Editing an antibody Fv against a Veillonella phage tail assembly protein

The starting design was an antibody Fv of 227 residues, modelled against a phage tail assembly protein from Veillonella, or possibly one domain of it.

Target sequence: METIKLVKPIMINDKEVSELHFDFNKLTSADFFDLEQESRMLGEITPNIVWGAKYRAMVAVKACKEKIKFEDIRDLMTFKDVAKITEAAANFLQFLD

Starting design: VH: QVQLQQSGAELVKPGASVKISCKASGYTFKSGIFNWVKQRPGKGLEWIGQIDLYDGDTNYNGKFKGKATLTADKSSSTAYMQFSSLTSEDSAVYFCARGPEFDYGLLLYWGQGTTLTVSS VL: DIQMTQTTSSLSASLGDRVSISCRASQDIRKSLNWYQQKPDGTVKLLIHYASDLLSGVPSRFSGSGFGTDYSLTITNLEQEDIATYFCQQDNSDPLTFGAGTKLEIK

Co-folded model of the target and the binder:
Amino acid sequence: METIKLVKPIMINDKEVSELHFDFNKLTSADFFDLEQESRMLGEITPNIVWGAKYRAMVAVKACKEKIKFEDIRDLMTFKDVAKITEAAANFLQFLD
Amino acid sequence: QVQLQQSGAELVKPGASVKISCKASGYTFKSGIFNWVKQRPGKGLEWIGQIDLYDGDTNYNGKFKGKATLTADKSSSTAYMQFSSLTSEDSAVYFCARGPEFDYGLLLYWGQGTTLTVSS
Amino acid sequence: DIQMTQTTSSLSASLGDRVSISCRASQDIRKSLNWYQQKPDGTVKLLIHYASDLLSGVPSRFSGSGFGTDYSLTITNLEQEDIATYFCQQDNSDPLTFGAGTKLEIK
Repeated sequence: METIKLVKPIMINDKEVSELHFDFNKLTSADFFDLEQESRMLGEITPNIVWGAKYRAMVAVKACKEKIKFEDIRDLMTFKDVAKITEAAANFLQFLD
Repeated sequence: QVQLQQSGAELVKPGASVKISCKASGYTFKSGIFNWVKQRPGKGLEWIGQIDLYDGDTNYNGKFKGKATLTADKSSSTAYMQFSSLTSEDSAVYFCARGPEFDYGLLLYWGQGTTLTVSS
Repeated sequence: DIQMTQTTSSLSASLGDRVSISCRASQDIRKSLNWYQQKPDGTVKLLIHYASDLLSGVPSRFSGSGFGTDYSLTITNLEQEDIATYFCQQDNSDPLTFGAGTKLEIK
């Protein structure tokens, strides 16, 4: 479980949220492929999917305990918070031994 | 491809109960969020509520709280909506719909609809 | 609850025309607006999410715009297959709410 403190709190469904909690270990091999399909539908074009920015954001959304959406990441968060969140997803994807 | 197959049309009497099913295929059905939508002719679309298959959490539109009950069965990849104490106002087409993982409000995949007719 | 208003209930146009369908929210929904197409046979399809983001596989003659409370769906070069009812829907706040729909007919 990984905790990311937001530089700027955000409003999700009328609640102020200042921390996000991620459990990447709940993700399955089927999620790898299902999230690829969904990211492509949202315009992810990167040939090697594990490098895709939208894909990484969606991996983070799936792993997040708070009920966030991809658009919360894209439009409500600071650049630095997006970088932290997508980096956490990237680290999970890159170290899946 | 993701497909949502709903149970067939129902003709029931006032006061009865009915259970409508929505079976998912072509997608991992372990943590999806299923939404239910009511459509009466000329009335547009009304969101009934949603169920998170992962933990069974439900979220209802207050207008349908106490009227509809949402459940799910992971082993059969099937979501259910049950109505009780049916009236003619419940006659409608009912859709199940599913979005991308953890996108509560985006209804990406739709079932074919189930027509419910409540008639004496 | 956020009310979604589509003031035009039906719209008649010719093949090849350009049409716009309006949708107004009762409060700021921060572009959290989706557009759906319901064909005469009852099938429903998502076209646009987040006000302007076209879903993969949807023809480029469809476009969305807007922010705040005012949104629109534009269809150019109308084709016969575009005969449908178009609904807007907000996902900014629970409960999710839809507009009443705009039926498009080709004359």

Binder residues carry the prefix H: for the heavy chain or L: for the light chain, and target residues have no prefix. Numbering is sequential along each chain and follows no antibody scheme. All structures and binding effects here were computed, and only experiments could confirm them.

The Fv sat on a largely helical, highly charged surface. In CDR-H3, H:E101 lay against L35 and formed a salt bridge with K62, while H:F102 met V61, H:Y104 met K67 and H:L108 met M41. H:D103 stood near the like-charged E71. In the light chain, L:Y50 rested on E71, R74 and D75, and CDR-L3 reached the target's loops, with L:D91 pairing with K69 and L:D94 hydrogen bonding to N13.

Step 1. With H:L108P, in CDR-H3, predicted affinity fell. The leucine had rested against M41, but the proline variant could not be placed with confidence. Proline restricts the backbone and lacks an amide hydrogen, so it may have disturbed the base of the loop, though this remains conjecture. The starting design stayed the running best.

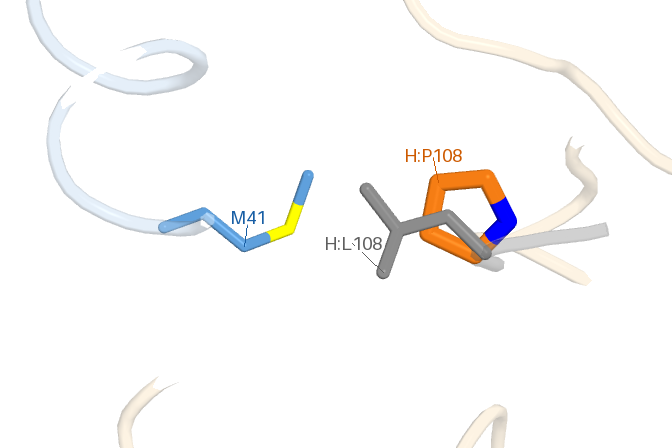
H:L108P beside target M41, with the old side chain in gray, the new one in orange and the target in blue. Dashes in these pictures mark polar contacts in a single prediction; the text goes by what most predictions agree on, which may be fewer bonds.

Step 2. H:L108W left predicted affinity about level. Tryptophan kept the contact with M41 and extended to E38. Elsewhere, H:Y27 reached Q37 and H:Y54 reached K26, while L:S56 left M41. The larger ring was accommodated, but the extra contact brought no net benefit and the leucine was retained.

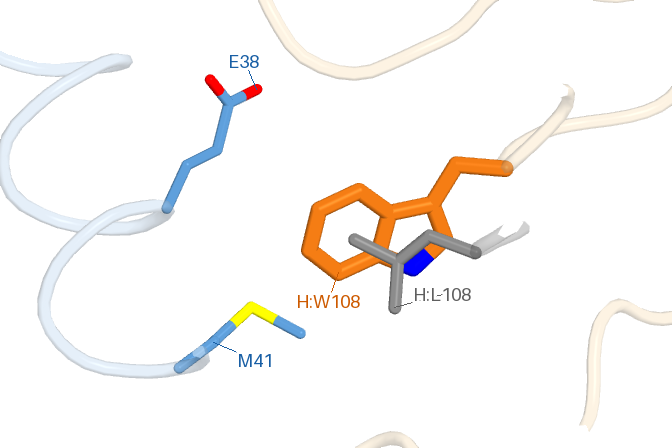
H:L108W with target E38 and M41.

Step 3. The CDR-L1 edit L:R30H lowered predicted affinity and was dropped. Arginine had only grazed M11 and L76, and the histidine variant had no reliable placement. Histidine is shorter and mostly uncharged, which may be a drawback near acidic residues, but the contacts did not establish a cause.

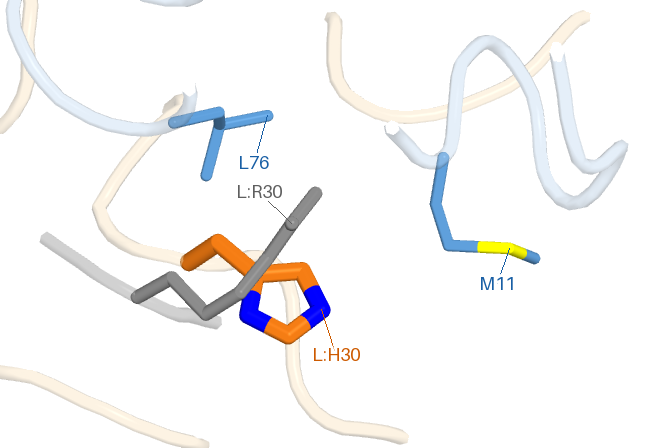
L:R30H with target M11 and L76.

Step 4. Predicted affinity rose with L:S32Y, also in CDR-L1. Serine had scarcely reached K69, whereas tyrosine lay against K69 and E71 and hydrogen bonded to both the backbone and side chain of D72. Salt bridges also appeared from H:D103 to K69 and from L:R30 to D72, although L:D94 lost a hydrogen bond to N13. Tyrosine probably suited this site because its ring could cover the carbon stems of charged side chains while its hydroxyl reached polar partners beyond them. This design became the running best.

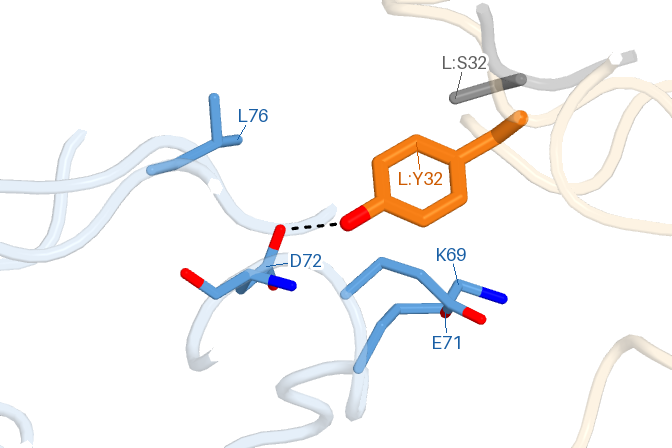
L:S32Y with target K69, E71, D72 and L76.

Step 5. H:Y109R, at the end of CDR-H3, made no appreciable difference to predicted affinity. Tyrosine had brushed E38 and M41, and arginine found no lasting partner. L:Y50 also stopped packing against D75. A positive charge near an acidic residue seemed to offer little without a steady pairing, and the edit was not kept.

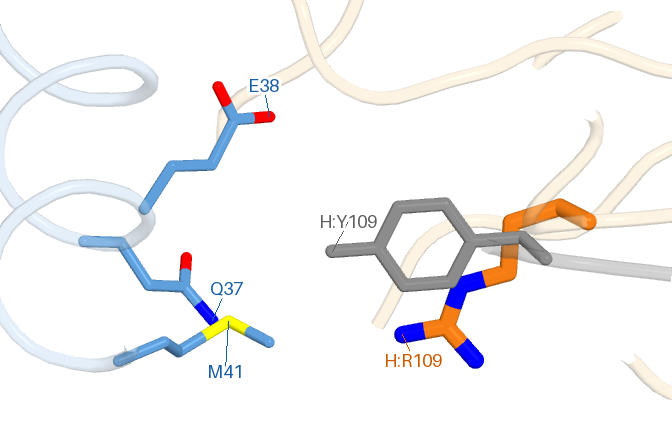
H:Y109R with target Q37, E38 and M41.

Step 6. The CDR-L3 edit L:D94Y raised predicted affinity. Aspartate had held N13 through a backbone hydrogen bond, which tyrosine preserved while also packing against that residue. H:D57 gained a salt bridge with K67, and H:F102 lost contact with L35. A bond made by the main chain can survive a change of side chain, so the ring plausibly added useful surface at little cost. The running best now carried tyrosines at L:32 and L:94.

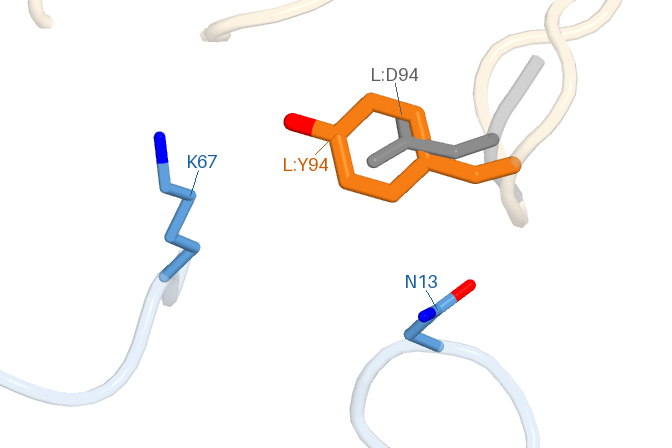
L:D94Y with target N13 and K67.

Step 7. Predicted affinity fell with L:N92H, in the same loop. Asparagine had hydrogen bonded to D14, but histidine made only glancing contact with N13, D14 and K69. Both side chains can donate hydrogen bonds, so the bulkier ring may have presented its donor in a less useful position. The asparagine stayed.

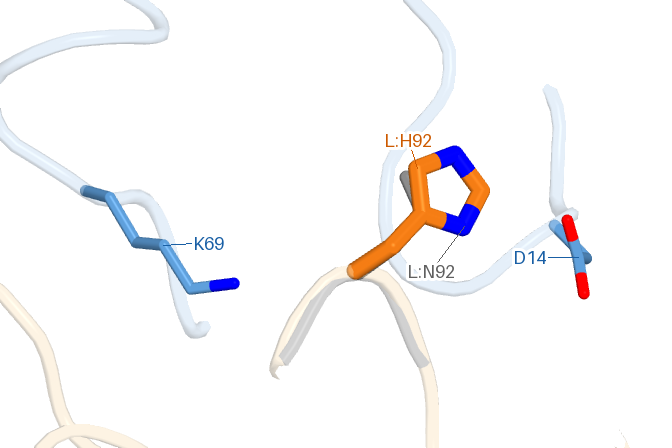
L:N92H with target D14 and K69.

Step 8. Together, H:F29P in CDR-H1 and H:F102Y in CDR-H3 lowered predicted affinity. H:F29 had lain against D34, which proline hardly reached. H:F102 had nestled against E38, L42 and M58, with backbone hydrogen bonds to E38 and F70. Tyrosine kept that packing and added F70, but both bonds disappeared, while H:Y54 gained one to the backbone of K26. A hydroxyl may have fitted poorly in this largely nonpolar site, or proline may have distorted CDR-H1. The two effects could not be separated, and neither edit was kept.

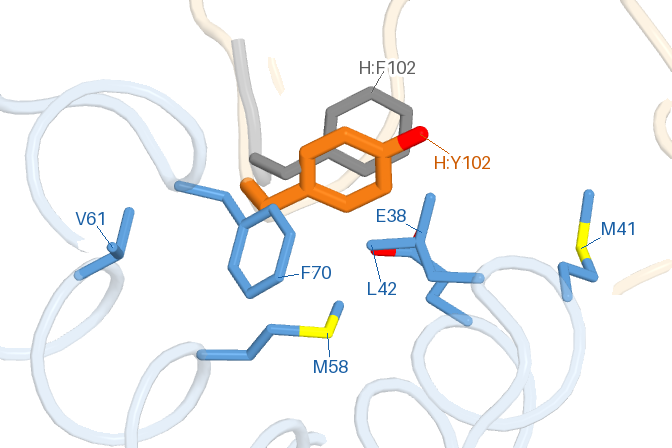
H:F102Y with target E38, M41, L42, M58, V61 and F70.

Step 9. H:L108F reduced predicted affinity and was set aside. In the running best, leucine only skimmed M41. Phenylalanine packed against it, and H:E101 gained contact with D34. These additions did not explain the decline, and bulk alone was an unlikely cause, since the larger tryptophan had been tolerated in the starting design.

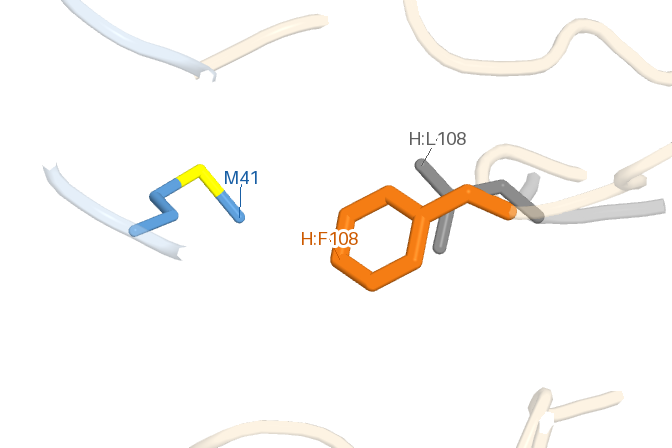
H:L108F with target M41.

Step 10. With L:Y94T, predicted affinity fell sharply. Threonine kept the backbone hydrogen bond to N13 but not the packing. The H:D57 salt bridge with K67 also went, as did hydrogen bonds from L:R30 to the M11 backbone and from L:N92 to D14. New contacts around M41 and L42 did not compensate. Aspartate and threonine had now both fared worse than tyrosine, suggesting that the ring mattered more than simply removing a negative charge. The tyrosine was retained.

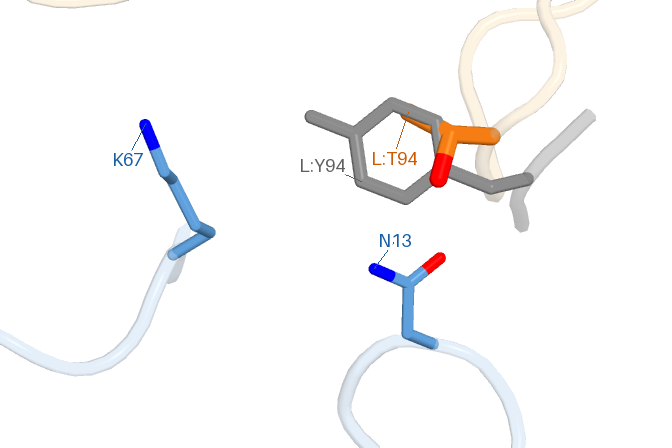
L:Y94T with target N13 and K67.

Step 11. Predicted affinity was essentially unchanged by H:L108Q. Glutamine, like leucine, made only marginal contact with M41, and H:Y54 gained a hydrogen bond to the K26 backbone. That a polar side chain served about as well implied that nonpolar contact from this position contributed little. The running best kept its leucine.

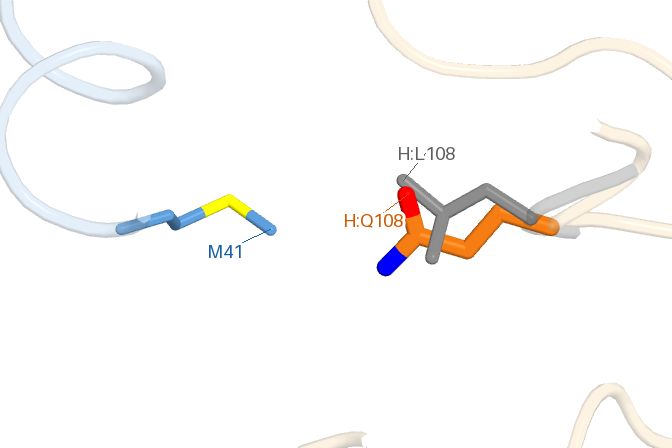
H:L108Q with target M41.

Step 12. Pairing H:P100A in CDR-H3 with L:L55V in CDR-L2 raised predicted affinity. Alanine just grazed E38, as proline had, and valine gave up leucine's faint contact with M41. The design also lost the H:D57 salt bridge with K67, the L:N92 hydrogen bond to D14 and the packing of L:S93 on N13, so the contacts did not account for the gain. Removing proline may have let CDR-H3 settle more comfortably, but neither edit was tested alone. Both joined the running best.

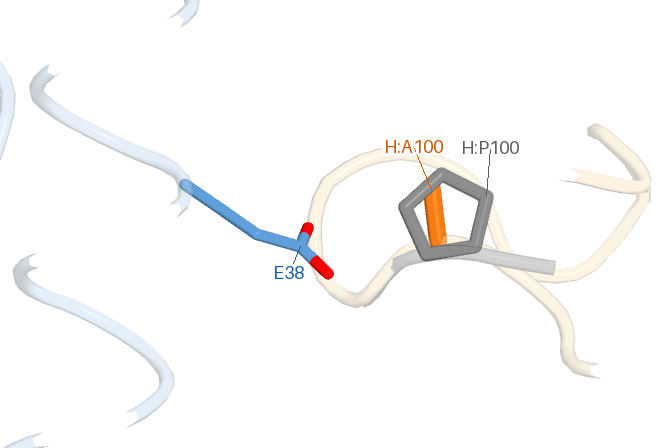
H:P100A with target E38.

Step 13. The charge reversal H:D103K, in CDR-H3, lowered predicted affinity. Aspartate had rested on K69, close to the like-charged E71. Lysine packed against both and formed a salt bridge with E71, which in isolation would look favorable. However, it also put a positive charge beside K69, and that cost may have outweighed the new pairing. The aspartate stayed.

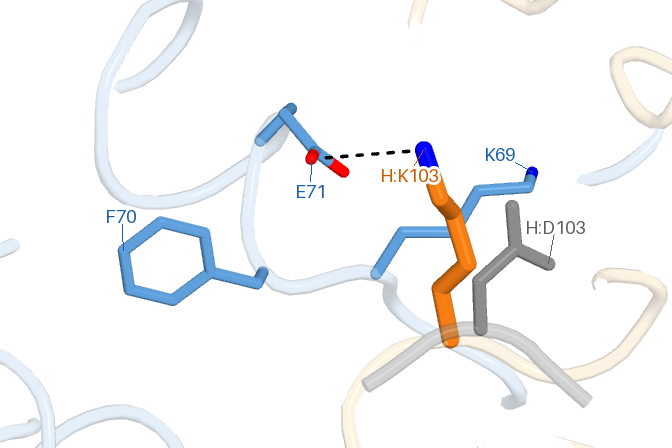
H:D103K with target K69, F70 and E71.

Step 14. When H:D103K was combined with L:N92S, predicted affinity again fell. Lysine bridged to E71 while remaining against K69. Serine brushed N13 and K69, as asparagine had, but no longer reached D14. H:D52 gained a salt bridge with K67, and H:F102 picked up S39 and V61 while losing its backbone bond to E38. Hydrogen bonds from H:S31 to D31 and from L:R30 to M11 also disappeared. Since lysine alone had been unfavorable, the serine could not be blamed, though it provided no rescue. Both edits were discarded.

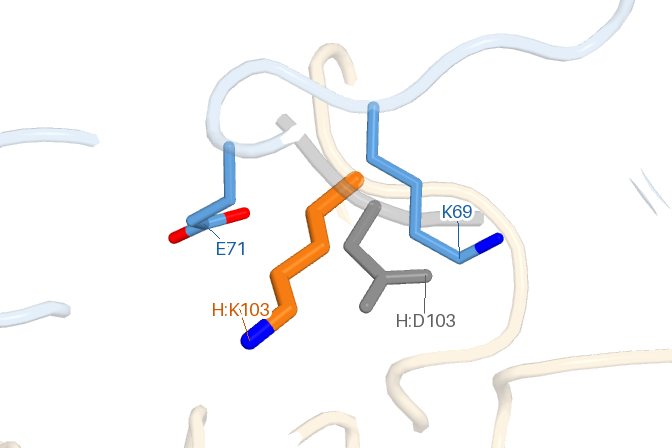
H:D103K with target K69 and E71.

Step 15. L:Y32E caused a large fall in predicted affinity. Glutamate formed a salt bridge with K69, but it surrendered the ring's packing on K69 and E71 and the hydrogen bonds to D72, which it now faced with a like charge. Among other shifts, H:R98 came near the similarly positive K62. An ionic pair appeared to be a poor substitute for the tyrosine's fit, and the running best stood.

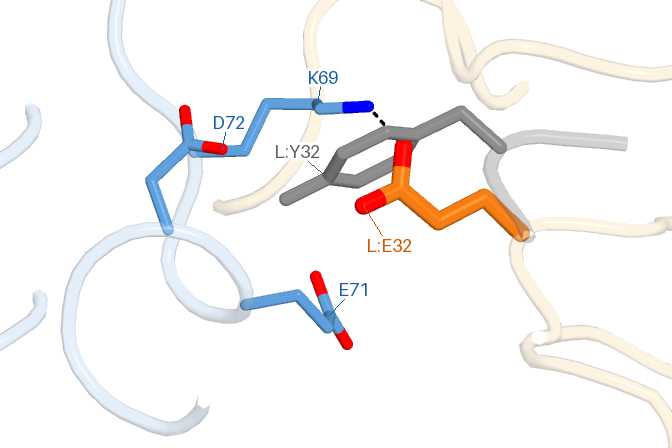
L:Y32E with target K69, E71 and D72.

Step 16. With H:G99E and H:D103K together in CDR-H3, predicted affinity held roughly steady. Neither glycine nor glutamate at H:99 made lasting contact with the target. The lysine now lay away from K69, against L42, F70 and E71, forming salt bridges with E44 and E71 but approaching R74. H:F102 gained packing on L35, S39 and E44 while losing its backbone bonds to E38 and F70. Comparison with step 13 suggested that H:G99E offset the lysine's penalty indirectly, perhaps by reshaping the loop. The pair offered no net gain and was not adopted.

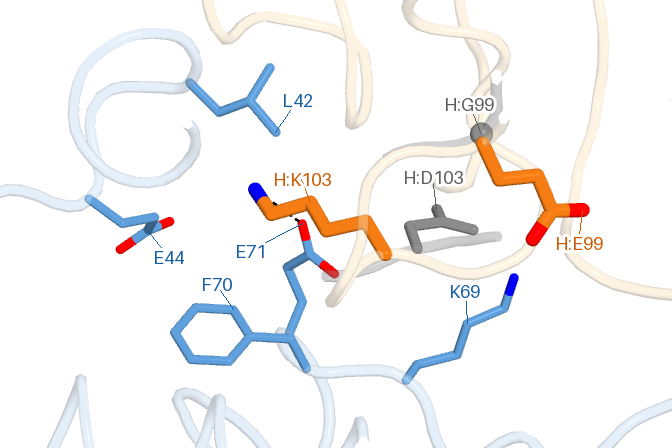
H:D103K and H:G99E with target L42, E44, K69, F70 and E71.

Step 17. Predicted affinity fell steeply with L:Y32H. Histidine packed against K69 and hydrogen bonded to it, but reached neither E71 nor D72. H:F102 also lost its backbone bond to E38. An aromatic ring was apparently not enough. Serine, glutamate and histidine had all failed to bond with D72, pointing to the value of tyrosine's length and terminal hydroxyl, and the tyrosine remained.

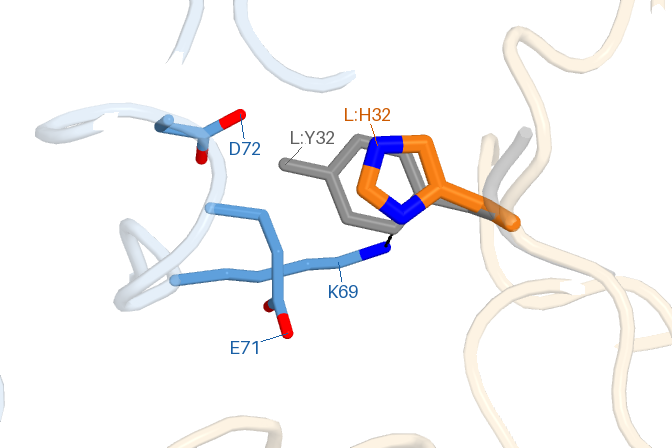
L:Y32H with target K69, E71 and D72.

Step 18. H:A100K produced a large drop in predicted affinity. Alanine had scarcely met E38, while lysine packed against it without forming a salt bridge. The neighboring H:E101 lost its packing and backbone bond to E38, gaining a backbone bond to K62, and H:S31 lost its bond to D31. H:F102 gained contact with L35 and V61. The long side chain seemed to displace its neighbor from a better arrangement, and the edit was rejected.

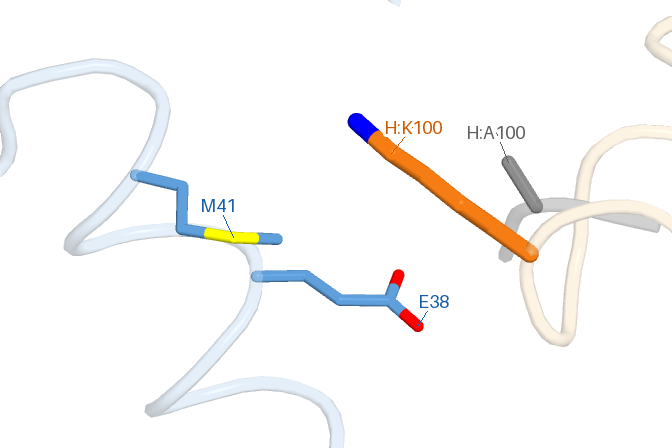
H:A100K with target E38 and M41.

The best design overall was the one from step 12, carrying L:S32Y, L:D94Y, H:P100A and L:L55V. Its interface was modelled with confidence, and its predicted affinity was far above that of the starting design.

Final design: VH: QVQLQQSGAELVKPGASVKISCKASGYTFKSGIFNWVKQRPGKGLEWIGQIDLYDGDTNYNGKFKGKATLTADKSSSTAYMQFSSLTSEDSAVYFCARGAEFDYGLLLYWGQGTTLTVSS VL: DIQMTQTTSSLSASLGDRVSISCRASQDIRKYLNWYQQKPDGTVKLLIHYASDLVSGVPSRFSGSGFGTDYSLTITNLEQEDIATYFCQQDNSYPLTFGAGTKLEIK

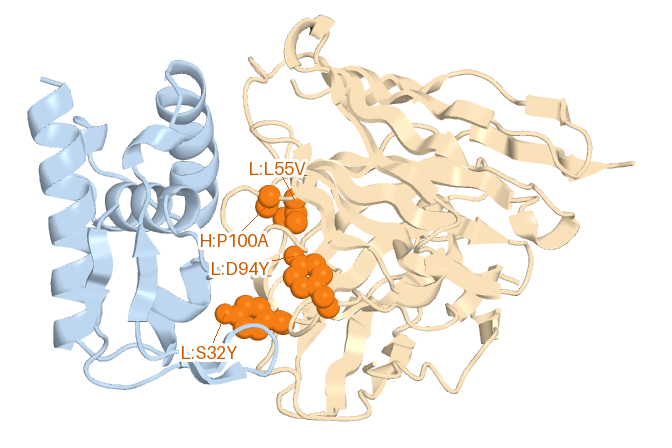
The whole final complex, with the target in pale blue, the binder in pale orange and the side chains that differ from the start as orange spheres.

For this target, the predictions most clearly favored tyrosines at L:32 and L:94, the first spanning K69 and E71 to hydrogen bond with D72, and the second packing against N13. Smaller polar or acidic side chains fared worse at both positions. In CDR-H3, the preferred arrangement had an acidic H:E101 paired with K62, a nonpolar H:F102 against E38, L42 and M58, and backbone bonds to E38 and F70, although neither residue was edited alone. It also included a small alanine at H:100, whose benefit was seen only together with L:V55. Around this core, the predictions supported keeping L:R30 near D72, H:D103 near K69 and asparagine over histidine at L:92.

The predictions gave no reward for further contact with M41 from H:108, and they disfavored proline and phenylalanine there. They also warned against lysine at H:100, lysine alone at H:103, glutamate at L:32 and the pairing of H:F29P with H:F102Y. Where the target's positive and negative residues lay side by side, the models preferred close packing and well-placed hydrogen bonds to a charge that matched only one neighbor.